# Side-chain substitutions in a nanobody designed against an archaeal ArsR family regulator

Target, an ArsR family transcriptional regulator from a Candidatus Woesearchaeota archaeon (possibly one domain of it): MSKISEEKITKIKEEILSVLYEKSPKALFTKNIADLVIRDITFTQKLLLELEKKNLVSQVSKNSKGQDYLARKRWKLNPKVYSTYQKLV

Starting binder, a nanobody of 117 residues: QVQLQESGGGLVEAGGSLRLSCLGSGLISSIKGMGWFRQAPGKEREFVASIRRSDGRTNYADSVKGRFTISRDNAKNTVYLQMSSLKPEDTAVYYCAGPYRILNIVWGQGTQVTVSS

A model of the two together, with the target as the first chain:
């Protein structure tokens, strides 16, 4: 089951965070993030869920009566983590 | 890895001064800046001051401008917070912080500053 080392997974997560940082405060669809980091959508979503568990990213859900919107998740950086990081860089 | 350790906290009377130090160790050269936050009892942690590694640019919270000065000694991997004209409302635990990797923030353990009236 160890297709990708933990170190490589960490680097890919950092790429995802970099993309979201550069686009902040705009939220991006999972597909857009996957395209930017050159990874498949399913793997990218798995990593985004792991980053969400660590409170680094947040899902942006919009209930606009379209179920298509519930199936297409958007992601942005956690605002508090982003603002704290910005004060330091 | 990066570790940060604060020192210099203590008890001081209003109007007095203290100098806090934050010693960085490990891969400190990968940190783009360092700064100070503080947390008073029952309040959220708040930004105090920061200094950017590359050019030394400083940033201060409005509540401390003109009273606190942040500085850095790159040879010692140390950041200082010179606090002057201290007020009882400056009483808090002061934390040193630095960004390590994207959005990964390293925090020190904190040093208590108590300003008596």
């Amino acid at each position: 089951m160890s297709k990708i080392s933990e170190e490589k997974i960490t680097k890919i997560k950092e790429e995802i965070l970099s993309v979201l940082y550069e686009k902040s405060p705009k939220a991006l669809f999972t597909k857009n993030i996957a395209d930017l980091v050159i990874r498949d959508i399913t793997f990218t979503q798995k990593l985004l869920l792991e980053l969400e568990k660590k409170n680094l990213v947040s899902q942006v859900s919009k209930n606009s009566k379209g179920q298509d919107y519930l199936a297409r998740k958007r992601w942005k950086l956690n605002p508090k983590v982003y603002s704290t990081y910005q004060k330091l860089v | 890895q990066v570790q940060l350790q604060e020192s210099g906290g203590g008890l001081v009377e209003a109007g007095g001064s203290l100098r806090l130090s934050c010693l960085g160790s490990g891969l400190i050269s990968s940190i783009k800046g360092m700064g100070w936050f503080r947390q008073a009892p029952g309040k959220e942690r708040e930004f105090v001051a920061s200094i950017r590694r590359s050019d030394g640019r400083t940033n201060y919270a409005d509540s401390v401008k003109g009273r606190f000065t942040i500085s850095r000694d790159n040879a010692k991997n140390t950041v200082y917070l010179q606090m002057s004209s201290l007020k009882p409302e400056d009483t808090a635990v002061y934390y040193c912080a630095g960004p390590y990797r994207i959005l990964n923030i390293v925090w020190g353990q904190g040093t208590q500053v108590t300003v008596s009236s």

The site is largely helical and brings together two stretches of the target, one bearing E14, L17 and Y21 and the other running from L77 to V89. The nanobody meets it with its third complementarity-determining region (CDR3), assisted by CDR1, CDR2 and framework residues including F37, F47 and W107. Numbering is sequential along each chain and follows no antibody scheme. Every structure and binding outcome described here is computed rather than measured.

(1) Should K32R, G33Q and A97P be adopted, the target is predicted to be held far more weakly than by the starting design. In CDR1, K32 rests against target V89, while G33 and the CDR3 residue A97 graze target L88. The mutant cannot be placed reliably on the target. Crowding near L88 is plausible, but no single substitution can be blamed.

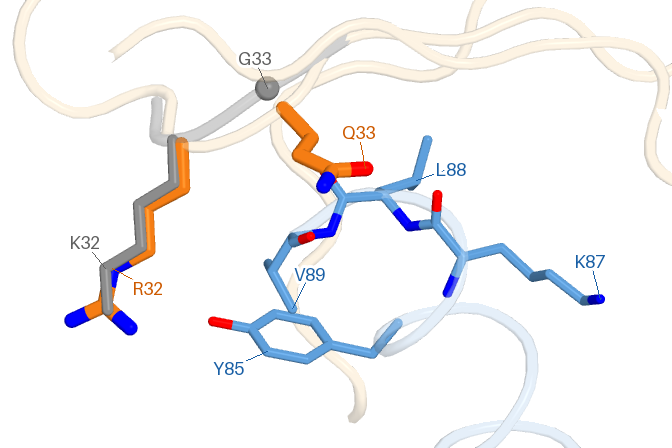
G33Q and K32R, overlaid on the earlier pose near target L88 and V89, with old side chains gray, new ones orange and target residues blue. Only one of the repeated predictions is pictured each time, with dashes for its possible hydrogen bonds; the text counts only contacts that most of the models share.

(2) S50D on the binder sends predicted binding far below that of the starting design. This CDR2 serine hydrogen-bonds to the backbone of target K87. Aspartate adds charge and cannot donate a hydrogen bond as a hydroxyl does, which may explain why no dependable complex emerges.

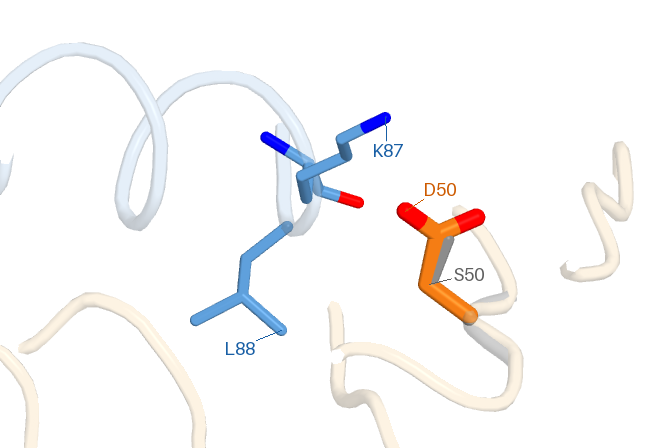
S50D, overlaid on the earlier pose beside target K87 and L88.

(3) With L103I and I105E, modelled binding deteriorates. In CDR3, L103 lies against target L17, Y21, L77, V81 and Y85, and I105 against target T84 and Y85. The new contacts are uncertain. Altered branching at 103, a carboxylate on a largely nonpolar surface, or both could be responsible.

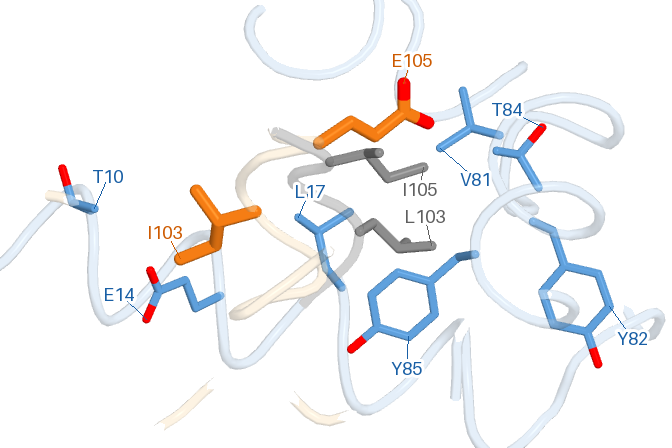
L103I and I105E, overlaid on the earlier pose near target L17, V81, T84 and Y85.

(4) Here S50W and P99V lower predicted binding. The first removes the hydroxyl at the target K87 backbone, and the second replaces a CDR3 proline seated against target Y85, L88 and V89. Tryptophan may be too bulky, although the mutant's position is too uncertain to show this.

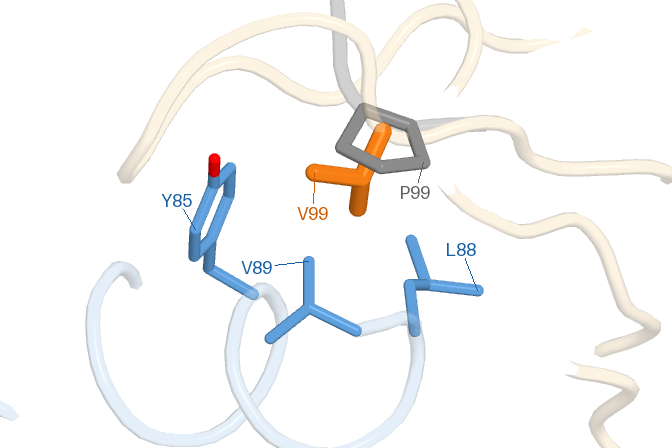
P99V, overlaid on the earlier pose beside target Y85, L88 and V89.

(5) Should G33L and I102Y be adopted, a far weaker hold is expected. Both add bulk, one beside target L88 and the other where the CDR3 isoleucine meets target E14, L17 and Y21. No trustworthy arrangement is found, perhaps because one or both side chains lack room.

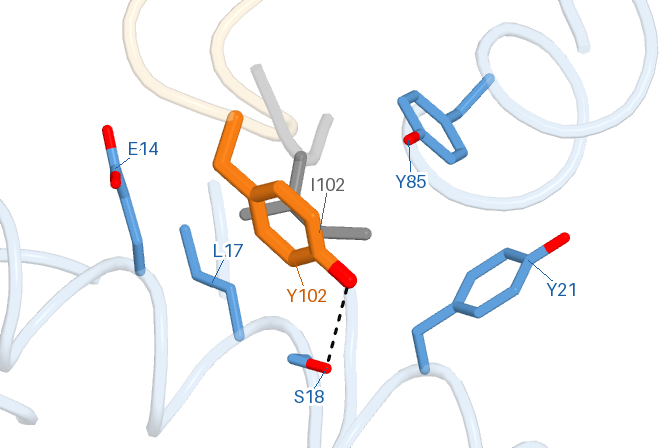
I102Y with target E14, L17, Y21 and Y85.

(6) G98D and I102K on the binder bring computed binding down sharply. Both put charge into CDR3, where glycine had skirted target L88 and isoleucine had covered target L17 and Y21. The complex is poorly defined, and the cost of stripping water from charged groups offers a likely explanation.

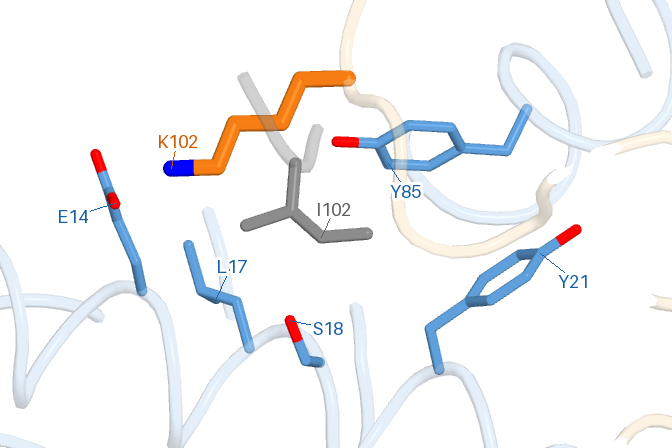
I102K with target E14, L17, Y21 and Y85.

(7) With R101N and L103M, predicted binding improves over the starting design. Binder position 101 exchanges its salt bridge with target E14 for a hydrogen bond. The flexible methionine keeps target L17 but leaves Y21, L77, V81 and Y85 for K13 and E14. Binder R52 gains a hydrogen bond to the target V89 backbone, while binder P99 and I102 lose contact with V89 and E14, respectively. The contributions cannot be separated, and both substitutions are carried forward.

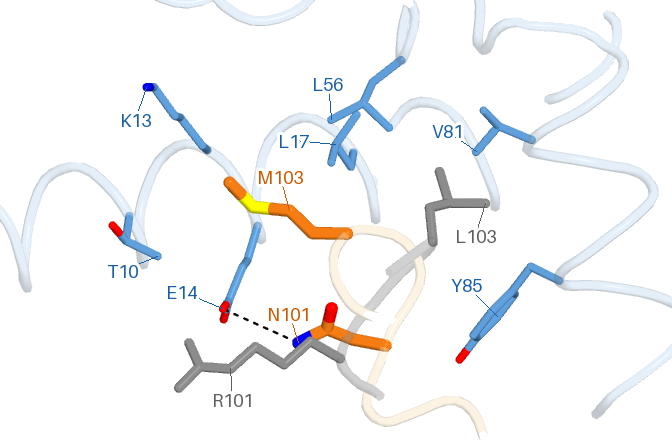
L103M and R101N with target K13, E14, L17 and Y85.

(8) Here S50Y, A97I and I102P greatly lower modelled binding relative to the best design so far. In that design, binder S50 and A97 both press against target L88, and I102 against target L17, Y21 and Y85. The mutant has no well-defined placement. Larger residues may crowd L88, and proline may distort CDR3.

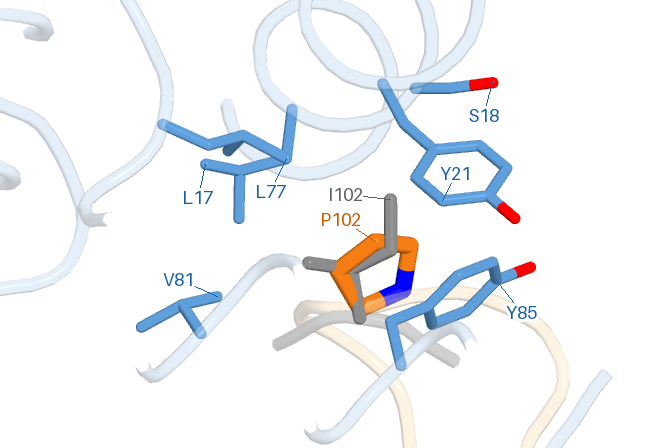
I102P with target L17, Y21, L77 and Y85.

(9) Should R53F, P99A and N101S be adopted, the target is predicted to be held more tightly. Position 53 in CDR2 makes no lasting contact before or after, and A99 keeps the proline's contacts with target Y85 and L88. S101 only brushes target E14 and Y85, giving up the asparagine's hydrogen bond, and binder K32 loses target V89. The contacts do not explain the gain. All three substitutions are retained.

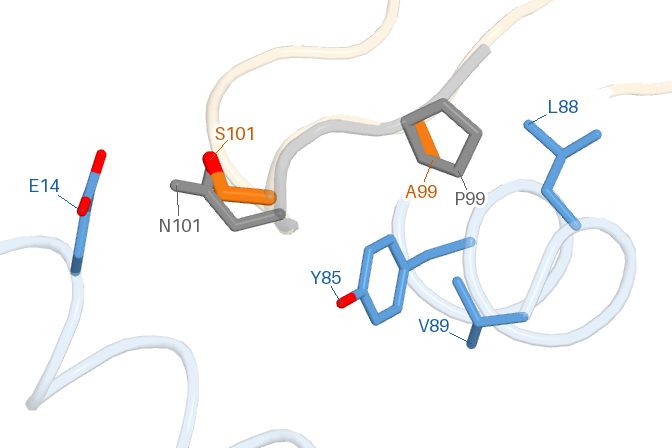
P99A and N101S with target E14, Y85, L88 and V89.

(10) I28V on the binder leaves computed binding about level with the best design so far. Neither side chain at this CDR1 position engages the target consistently, so removing one carbon presumably matters little. I28 is kept.

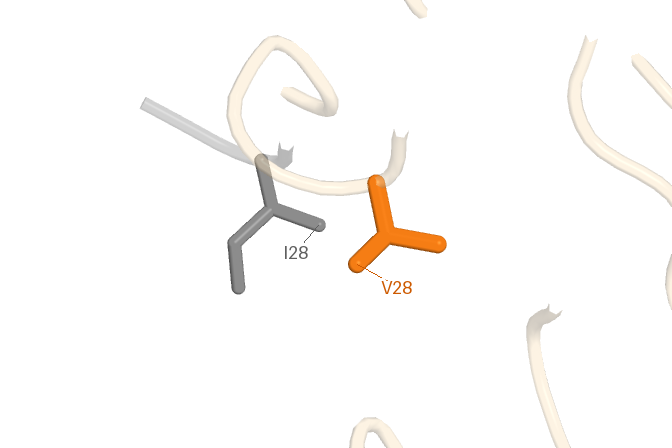
I28V, with no target residue near enough to be drawn.

(11) With G33H and S50Y, predicted binding deteriorates severely. Rings replace two small residues adjoining target L88, and the serine that bonds to the target K87 backbone disappears. The resulting geometry is uncertain, but the outcome again suggests limited space.

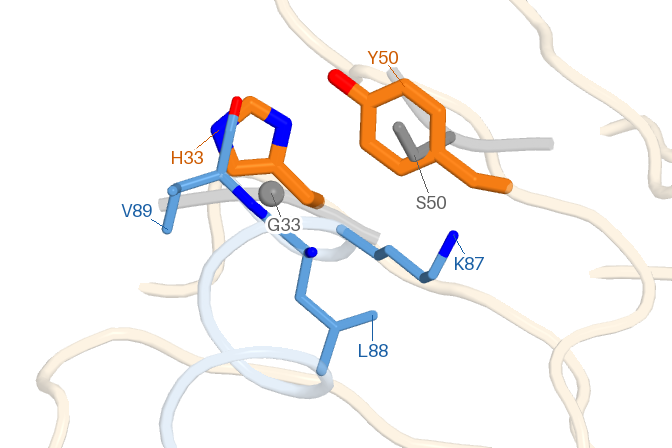
S50Y and G33H with target K87, L88 and V89.

(12) Here S101Y, I102V and I105T lower expected binding. Y101 lies against target E14 and forms a backbone hydrogen bond with target Y85. V102 keeps target L17 and Y21 and adds S18, but loses L77 and Y85, while T105 only skims target T84, Y85 and L88. Binder M103 shifts from target K13 and E14 to L77 and V81, and binder F37 gains target K87. Reduced nonpolar coverage at 102 and 105 may outweigh the additions.

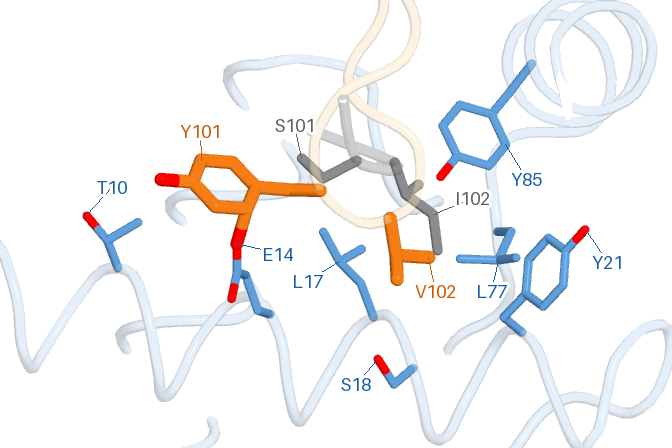
I102V and S101Y with target E14, L17, S18, Y21 and Y85.

(13) Should M34F and I105H be adopted, the modelled hold weakens. Position 34 in CDR1 stays at the fringe of target L88, and H105 still meets target T84 and Y85. Binder I102 gains target S18, but binder A97 and M103 lose target L88 and K13, respectively. Either substitution may slightly displace CDR3.

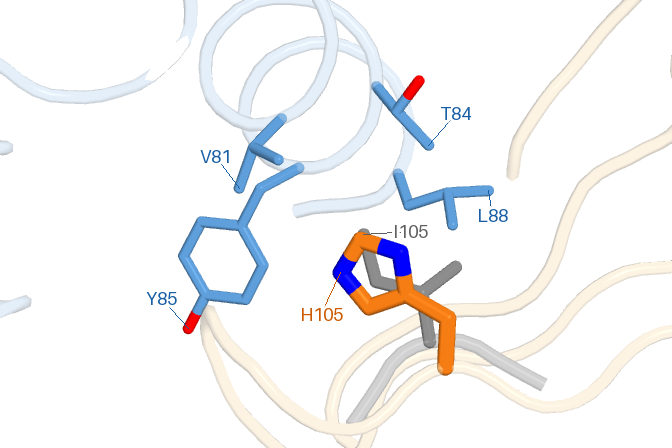
I105H with target V81, T84, Y85 and L88.

(14) G35D, A97K and S101R on the binder drive predicted binding far down, leaving no reliable complex. G35 in CDR1 borders target L88, A97 rests against it, and S101 lies near target E14. Because the starting design accommodates arginine at 101, the charges beside L88 are the likelier cause.

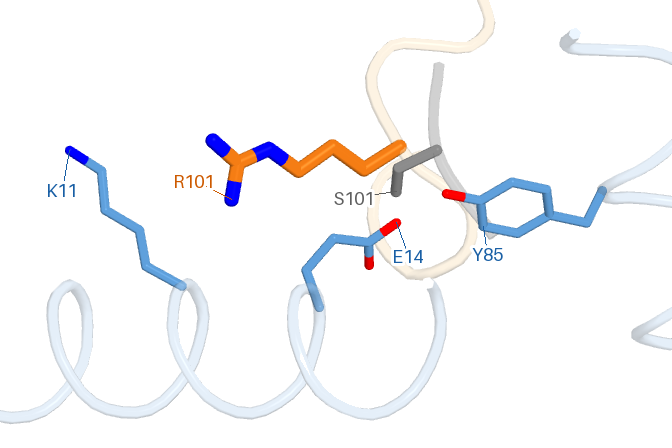
S101R with target K11, E14 and Y85.

(15) With G33L and A97E, computed binding deteriorates steeply. Both replace small neighbours of target L88, one with nonpolar bulk and the other with a charge. The new contacts cannot be established, but either could obstruct the leucine's approach.

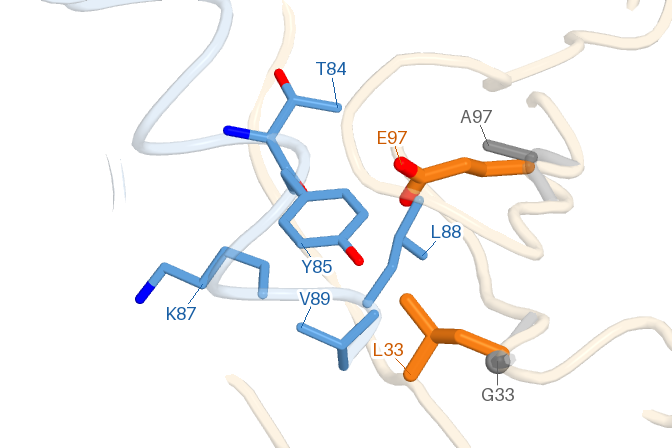
G33L and A97E, overlaid on the earlier pose near target Y85, L88 and V89.

(16) Here G35S, G98F and S101L lower predicted binding by a wide margin. Two glycines bordering target L88 acquire side chains, and leucine replaces the serine near target E14. No clear binding mode remains. As none of the substitutions adds charge, bulk or altered backbone conformation may be enough to disturb the interface.

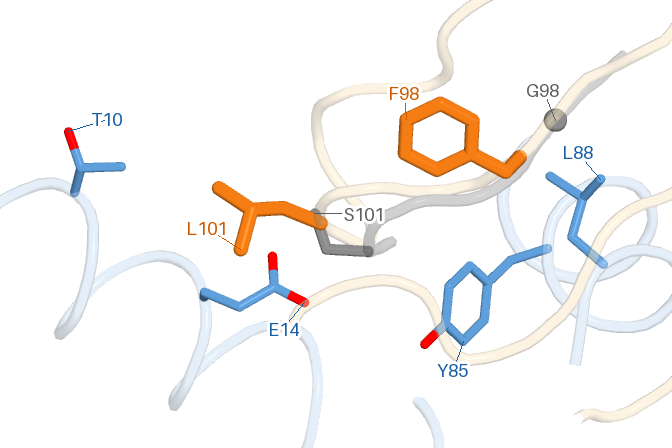
S101L and G98F with target T10, E14, Y85 and L88.

(17) Should M103Q be adopted, the target is predicted to be held far more tightly. Methionine lies against target K13, E14 and L17. Glutamine keeps L17, hydrogen-bonds to the target T10 backbone, and bonds to E14 through both its side chain and its backbone. E14 also gains a hydrogen bond from the binder I102 backbone and closer contact with binder S101. An amide of similar reach to methionine appears to satisfy this polar patch, and the substitution is carried forward.

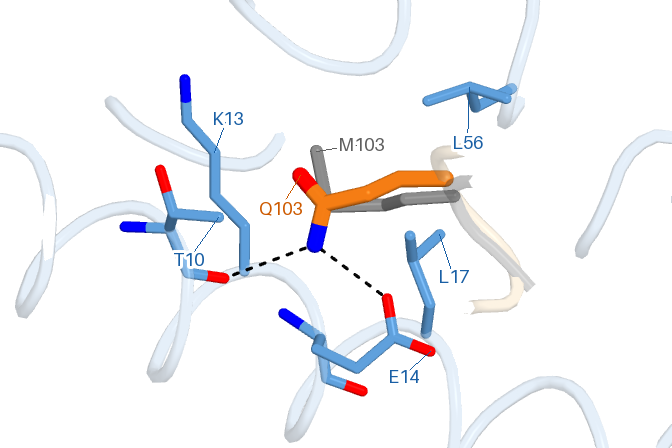
M103Q with target T10, K13, E14 and L17.

(18) Q103N on the binder puts modelled binding far below the best design so far. Asparagine contacts target L17 and L56 but makes none of the glutamine's hydrogen bonds, and binder S101 and I102 also lose theirs to target E14. With the same amide on a chain one methylene shorter, insufficient reach is the probable cause.

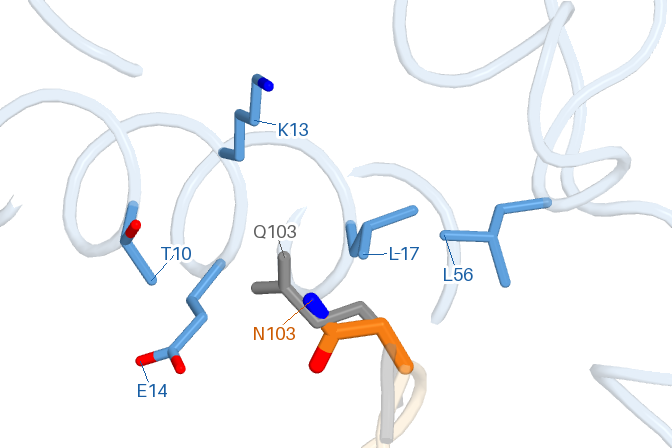
Q103N with target T10, E14, L17 and L56.

The best design overall is mutant 17, which carries R53F, P99A, R101S and L103Q relative to the start. It is predicted to bind far better than the starting design, through a confidently modelled interface.

Final sequence: QVQLQESGGGLVEAGGSLRLSCLGSGLISSIKGMGWFRQAPGKEREFVASIRFSDGRTNYADSVKGRFTISRDNAKNTVYLQMSSLKPEDTAVYYCAGAYSIQNIVWGQGTQVTVSS

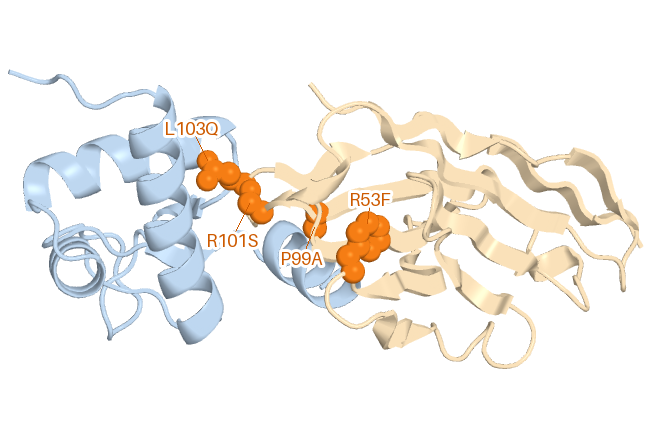
The whole final complex, with the target pale blue, the binder pale orange and side chains that differ from the start as orange spheres.

The predictions favor a binder that combines hydrogen bonding around target T10 and E14 with nonpolar coverage of the adjoining surface. The clearest preference is for glutamine at binder position 103, long and polar enough to engage both residues, with binder S101 and the I102 backbone also bonding to E14. Isoleucine suits position 102, against target L17, Y21, L77 and Y85, and position 105, against target T84 and Y85. Every mutant replacing either isoleucine is predicted to bind less well, although each also carries other substitutions.

Around target L88, the predictions favor small, uncharged binder residues: glycine at 33, 35 and 98, alanine at 97 and 99, and serine at 50, which bonds to the target K87 backbone. Binder F37, F47 and W107 supply aromatic contact across target T84, K87 and L88, and binder R52 bonds to the target V89 backbone, though these positions are untested. The changes to avoid are shortening the amide side chain at 103, placing aspartate at 50 and, on the evidence of combined substitutions, adding bulk or charge beside target L88.